# Designing a minibinder against a HicA family toxin

Our target is a bacterial addiction module toxin of the HicA family.

Target sequence: MHKLKPLKPEKIVGALKKLGFTLVRQSGSHAVYRHSDGRWTTVSIHKGKDVSKGVLRKILKDVGLNMEGFKKYL

Starting binder: SLYAEQIDRYWDMVDALWDKIEQKFEEADEEEEEEEEEEEDEEEEEILEQAFDILQYLWFILEEFLQAGGAGEDEIIIIEIRIQAIIILLLN

Modelled complex:
């Protein structure tokens, strides 16, 4: 069962850091993370709000993983 | 000549468009729980993902131009075209 569920942005950022992504820009509530191999993605950081399923799906595509692979770093 | 102030304004517009796209995803998530028709949801999701891809590209080049102290006229034209494309995607 690998259904997408909303996740807190802190969990997503933690996983991105374990995957080797680093913060390259913070603008308001949006943070851009980039990997040395050229992959990059944007995480929305809103207090008290989870990242929606659609945005999470976009992040997974950007990093090249499915949810099962991404869960290893949560 | 380097258009640095205009690039800052584009940055603010890109941030606002990101928020609108995220709101549309949140609205789609709530509606999807009651619907079984996935074909329409998948089409809207593709449009929103396209808009995200363009916005991420704009953020990247806007950051590079700010680091360089601005951009030239040709680069500004490219930014304007891509912003217009996002606005069109979101209006449809």
């Amino acid at each position: 069962m690998h259904k997408l569920k909303p996740l807190k942005p802190e969990k997503i950022v933690g996983a991105l850091k374990k995957l080797g992504f680093t913060l390259v820009r913070q603008s308001g509530s949006h943070a851009v993370y980039r990997h040395s191999d050229g992959r990059w993605t944007t995480v929305s950081i809103h207090k008290g709000k989870d990242v929606s399923k659609g945005v999470l799906r976009k992040i997974l595509k950007d990093v090249g993983l499915n949810m099962e692979g991404f869960k290893k770093y949560l | 000549s380097l258009y640095a102030e205009q690039i800052d304004r584009y940055w603010d517009m890109v941030d606002a468009l990101w928020d609108k796209i995220e709101q549309k995803f949140e609205e789609a998530d709530e509606e999807e729980e009651e619907e079984e028709e996935e074909e329409e949801d998948e089409e809207e999701e593709e449009i929103l993902e396209q808009a995200f891809d363009i916005l991420q590209y704009l953020w990247f080049i806007l950051e590079e131009f700010l680091q360089a102290g601005g951009a030239g006229e040709d680069e500004i034209i490219i930014i304007e075209i891509r912003i217009q494309a996002i606005i069109i995607l979101l209006l449809n």

All structures and binding effects here come from computation rather than measurement.

## D to E at position 19

Lengthening this acidic side chain in the binder's first helix leaves predicted affinity about level. D19 hydrogen-bonds to the target's H30, whereas E19 rests against that histidine and bonds to neighboring S29. It looks like an even exchange, and we keep the starting binder as the parent sequence.

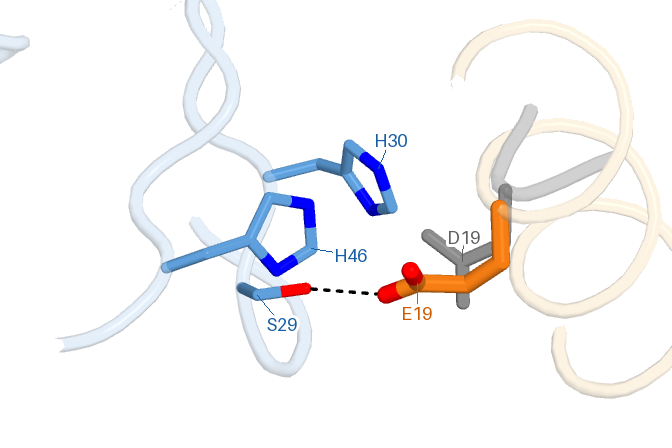
D to E at position 19, with the old side chain gray, the new one orange, and target S29, H30 and H46 blue. Here and below, any dashes link polar atoms that lie close in one sampled model; the text goes by what most predictions agree on, which may be fewer bonds.

## E to T at position 22, E to D at position 49

This mutant comes out behind in the prediction. In the parent sequence, E22 on the first helix hydrogen-bonds to target S44 and H46, and E49 on the second forms a salt bridge with target K61. Shorter side chains may not reach, but the modelled complex is too uncertain to tell.

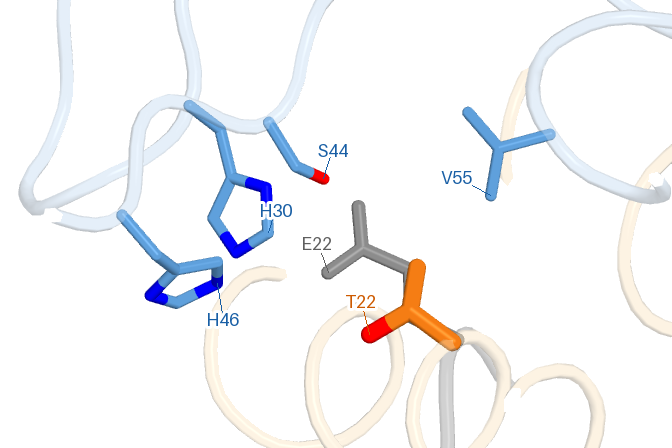
E to T at position 22, with target H30, S44, H46 and V55.

## E to R at position 22, E to A at 26, D to N at 29, E to K at 63

Predicted affinity falls sharply. Besides E22 and the marginally engaged E26, the binder gives up D29, which bonds to the backbone of target K53, and E63, which pairs with target R25. No reliable binding arrangement emerges, but adding positive charge against a basic surface is a plausible cause.

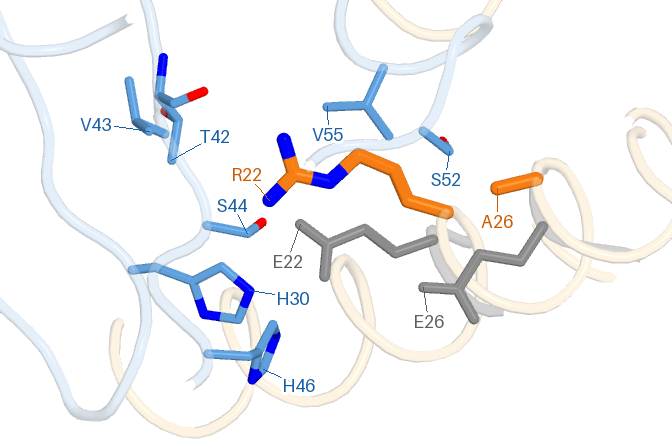
E to R at position 22 and E to A at 26, overlaid on the parent's pose near target S44, H46 and S52.

## F to A at position 60

Removing this ring from the second helix makes little difference to predicted binding. F60 lies against target R34 and W40, while alanine only grazes W40. So the ring appears dispensable, though the parent sequence stays as it is.

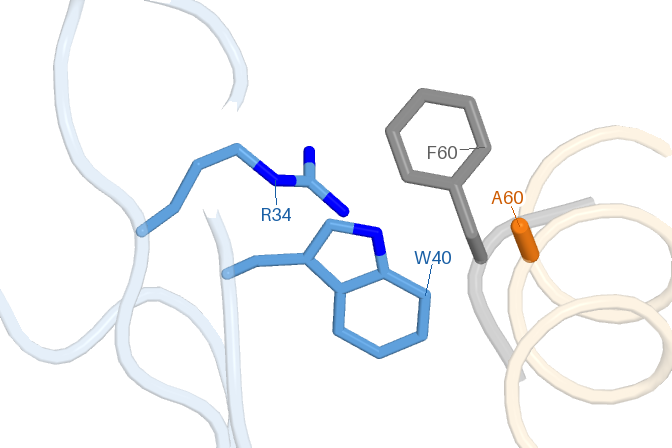
F to A at position 60, beside target R34 and W40.

## W to Y at position 11, E to S at 22, Q to N at 56, F to D at 60

Together, these changes are predicted to weaken binding. They alter both helices: W11 meets target R25 and S27, Q56 bonds to target K58 and D62, and E22 and F60 have the partners we have just seen. The mutant cannot be placed with confidence, so we have no new contacts to interpret.

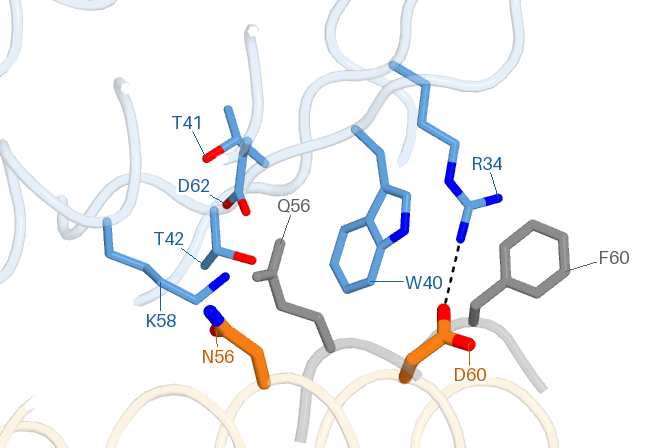
Q to N at position 56 and F to D at 60, with target R34, W40, K58 and D62.

## D to S at position 15, W to R at position 18

Here the prediction is roughly a tie, and neither first-helix change is kept. Position 15 trades a hydrogen bond to target S27 for contact with H30. R18 lies against target H30 and T42 as tryptophan does, adding bonds to T42 and S44, which may compensate for the missing ring.

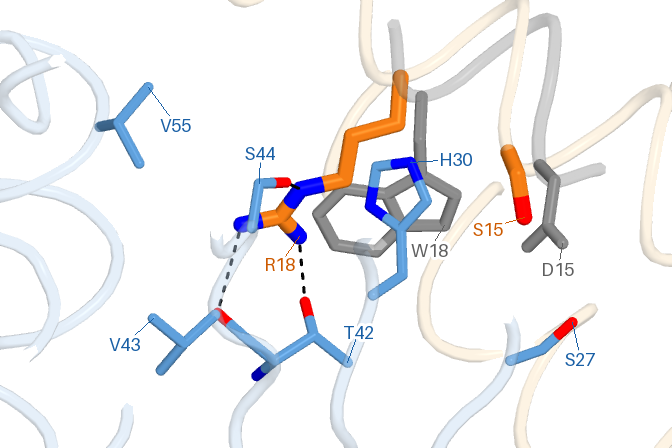
W to R at position 18 and D to S at 15, with target S27, H30, T42 and S44.

## E to Y at position 45

Predicted affinity rises with this second-helix change, and the mutant becomes the parent sequence. A salt bridge to target R57 gives way to a ring resting on G54 and R57. Glycine leaves the target's helix backbone exposed, which probably suits a flat ring. The binder's W18 also gains hydrogen bonds to target H30 and S44.

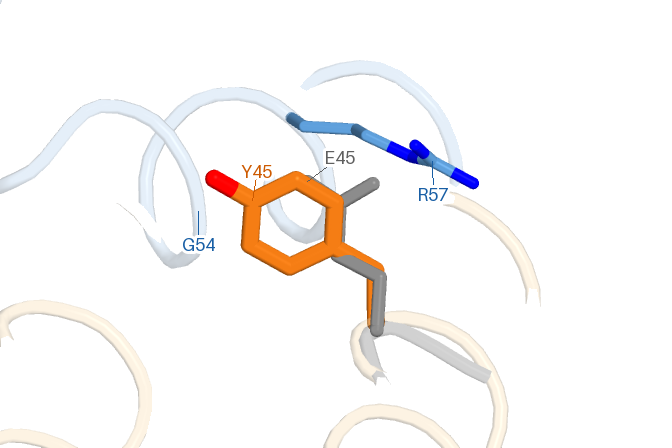
E to Y at position 45, beside target G54 and R57.

## E to D at position 22, E to L at 49, Q to N at 56

This combination lowers predicted affinity. D22 still bonds to target S44 and H46, but L49 cannot replace glutamate's salt bridges to target R57 and K61. N56 leaves target K58 and D62 for W40 and T42. The lost charge pairs are likely suspects, although we cannot separate the changes.

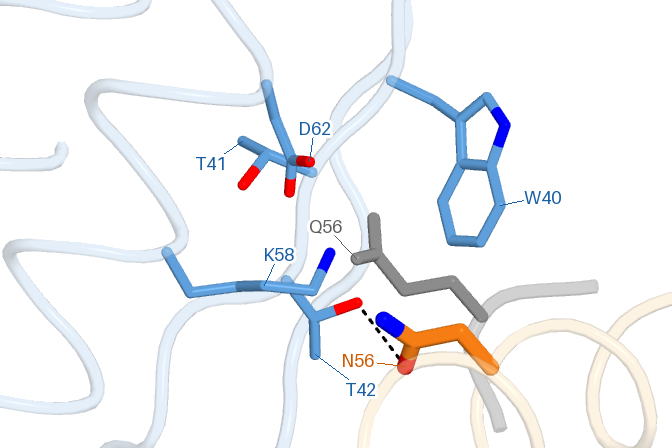
Q to N at position 56, with target W40, T42, K58 and D62.

## W to F at position 11, Q to M at position 56

The mutant comes out far ahead in the prediction, and we carry both changes forward. F11 retains the contact with target R25. M56 gives up glutamine's hydrogen bonds to target K58 and D62 and settles against W40, where a flexible, nonpolar chain plausibly fits better. Meanwhile, the binder's D15 shifts from target S27 to G28 and S29. Either change could drive the gain.

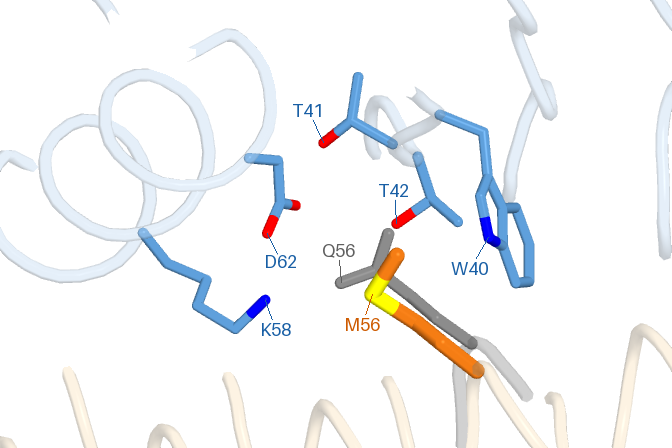
Q to M at position 56, with target W40, T41, T42, K58 and D62.

## D to N at position 29

This single first-helix change is predicted to weaken binding greatly. N29 still touches target K53, but aspartate's hydrogen bond to the G54 backbone disappears, as do some contacts of the binder's F11 and D15. A negative charge probably matters here, beside a lysine and the backbone NH groups at the start of a target helix.

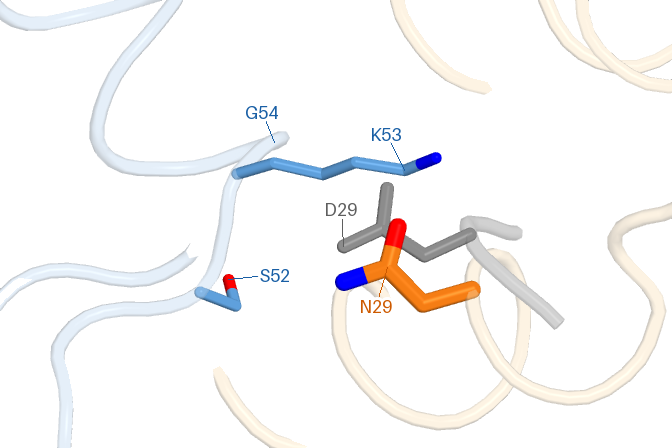
D to N at position 29, beside target S52, K53 and G54.

## F to H at position 52, W to F at 59, F to Q at 60

These second-helix changes raise predicted affinity and enter the parent sequence. H52 stays against target K58. F59 keeps target R25, V32 and W40 but releases V24 and S27, and Q60 keeps W40 but releases R34. Those local contacts don't explain the gain, though the first helix does pick up contacts with target S29 and V32.

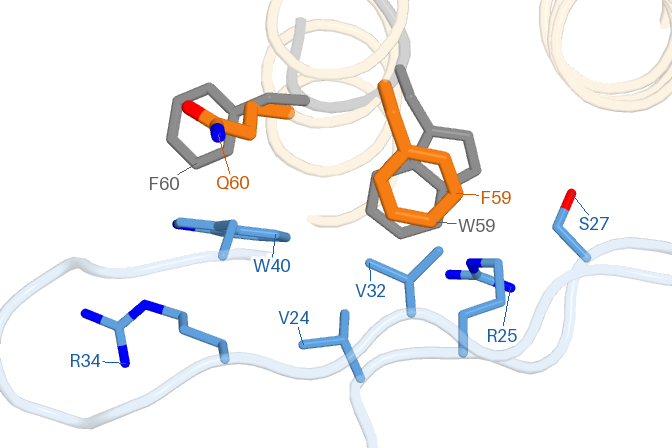
W to F at position 59 and F to Q at 60, with target R25, V32, R34 and W40.

## E to Y at position 26

With tyrosine at this first-helix site, predicted affinity falls. In the current parent sequence, E26 forms a salt bridge with target K49. The ring lies against target K49 and S52 and bonds to the D50 backbone, but apparently the charge pair is worth more.

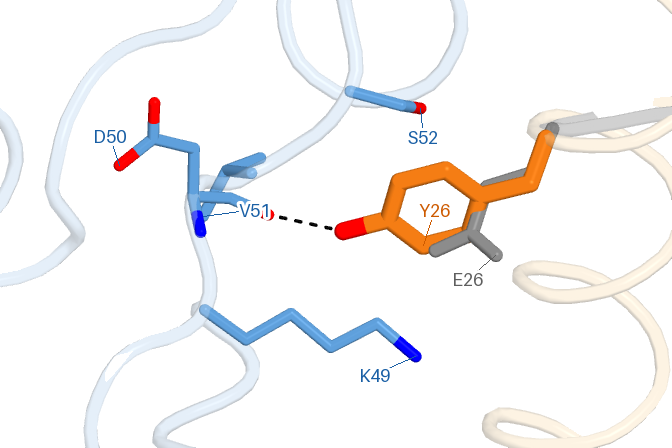
E to Y at position 26, with target K49, D50 and S52.

## F to L at position 11, F to W at 25, E to L at 32, F to Y at 59

The prediction puts this mutant behind. L11 keeps its contact with target R25, and W25 adds target K58 to G54 and V55. However, L32 in the binder's loop loses a salt bridge to target K53, and Y59 loses target W40. Either loss might outweigh the extra packing.

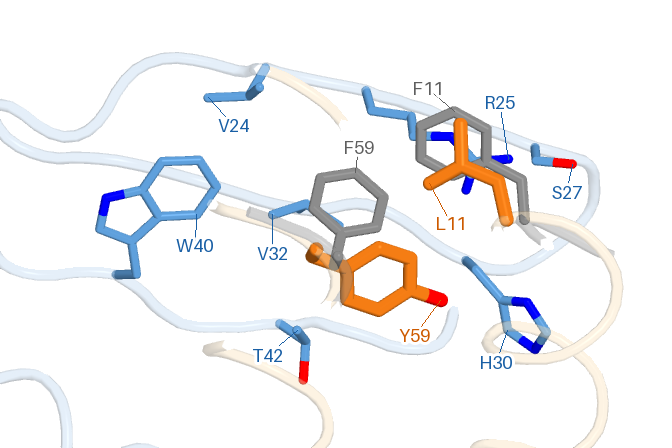
F to Y at position 59 and F to L at 11, with target R25, V32 and W40.

## E to Y at position 32, E to D at 33, Q to R at 50, I to A at 54

This set is predicted to strengthen binding, and we keep it all. Y32 exchanges the salt bridge to target K53 for packing against M1 and H2, and the binder's Y45 now reaches M1 too. Covering the target's N terminus may help. The other changes, in the loop and second helix, make no lasting target contact but could act indirectly.

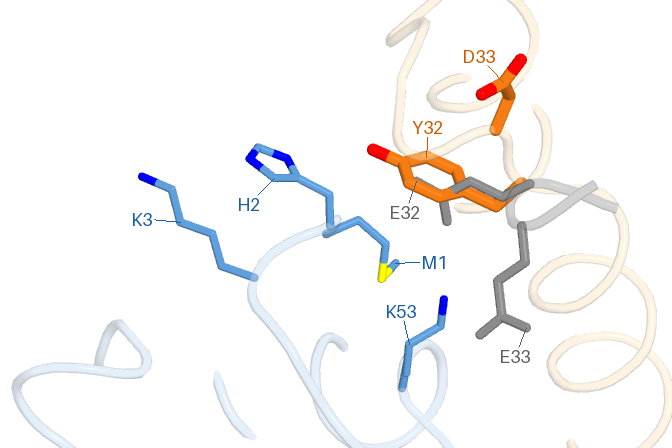
E to Y at position 32 and E to D at 33, with target M1, H2 and K53.

## D to S at position 15, Y to E at 32, E to D at 34, Q to R at 60

Predicted binding weakens. E32 regains target K53, but binder positions 32, 34 and 45 all let go of the target's N terminus, which may be the cost. S15 bonds to the backbone of target S27 instead of engaging G28, S29 and H30, while R60 stays on target W40.

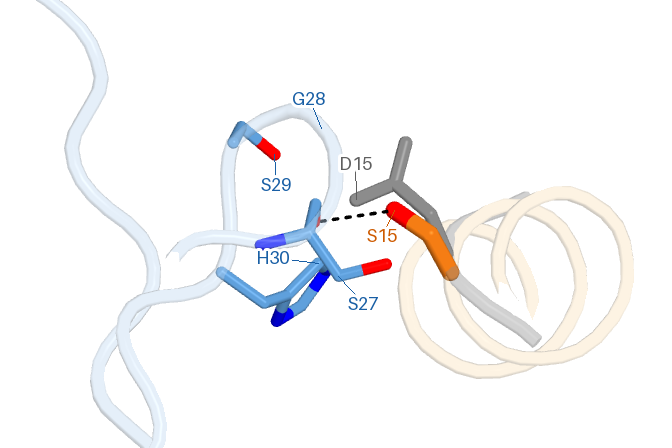
D to S at position 15, with target S27, G28, S29 and H30.

## E to K at position 22, F to Y at 25, E to P at 37, Y to F at 45

This mutant comes out far behind in the prediction. K22 loses glutamate's hydrogen bonds to target H30 and S44, and P37 in the loop loses one to target H2. Y25 keeps its partners, while F45 moves from target M1 to G54. The charge reversal is a plausible cause, though it is not isolated.

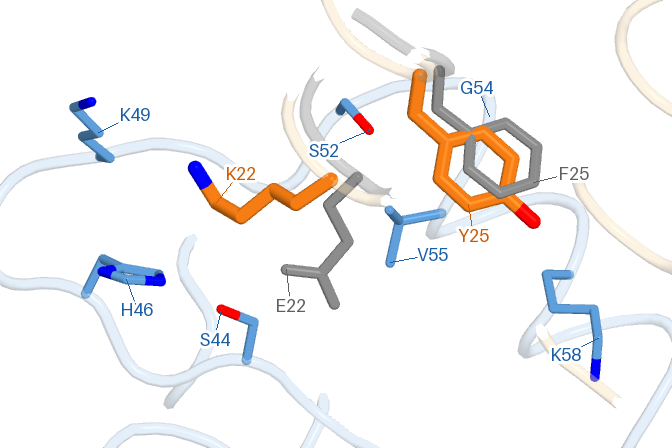
F to Y at position 25 and E to K at 22, with target S44, H46, G54 and V55.

## The final design and what the target wants

The best design is the parent sequence that acquired Y32, D33, R50 and A54. It also carries F11, Y45, H52, M56, F59 and Q60. Its interface is modelled with confidence, and it comes out far ahead of the start in the prediction.

Final binder: SLYAEQIDRYFDMVDALWDKIEQKFEEADEEYDEEEEEEEDEEEYEILERAHDALMYLFQILEEFLQAGGAGEDEIIIIEIRIQAIIILLLN

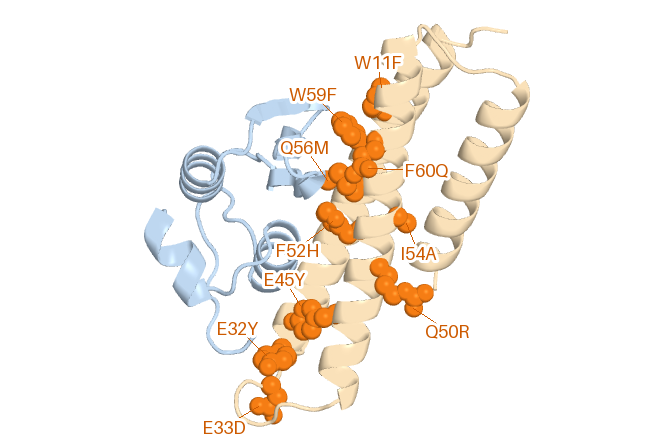
The final complex, with the target pale blue, the binder pale orange, and side chains that differ from the start as orange spheres.

So what do the predictions favor? First, acidic side chains facing the target's basic and polar groups. Single changes support E26 beside target K49 and, most strongly, D29 beside target K53 and G54. The case for E22 near target H30 and S44, E49 near R57 and K61, and E63 near R25 rests on combined changes.

Second, they favor nonpolar packing on the target's strands, with the binder's F11, W18, M56 and F59 covering target R25, V32, W40 and T42. Position 60 seems tolerant, and arginine can serve at 18, at least alongside S15.

Third, they favor the binder's aromatic F25 over target G54 and V55, and its Y32 and Y45 by the target's N terminus, with only Y45 tested alone.

Finally, the predictions argue against neutralizing binder positions 26 or 29, and against replacing E22: every mutant that does so falls behind, furthest when it puts a positive charge there.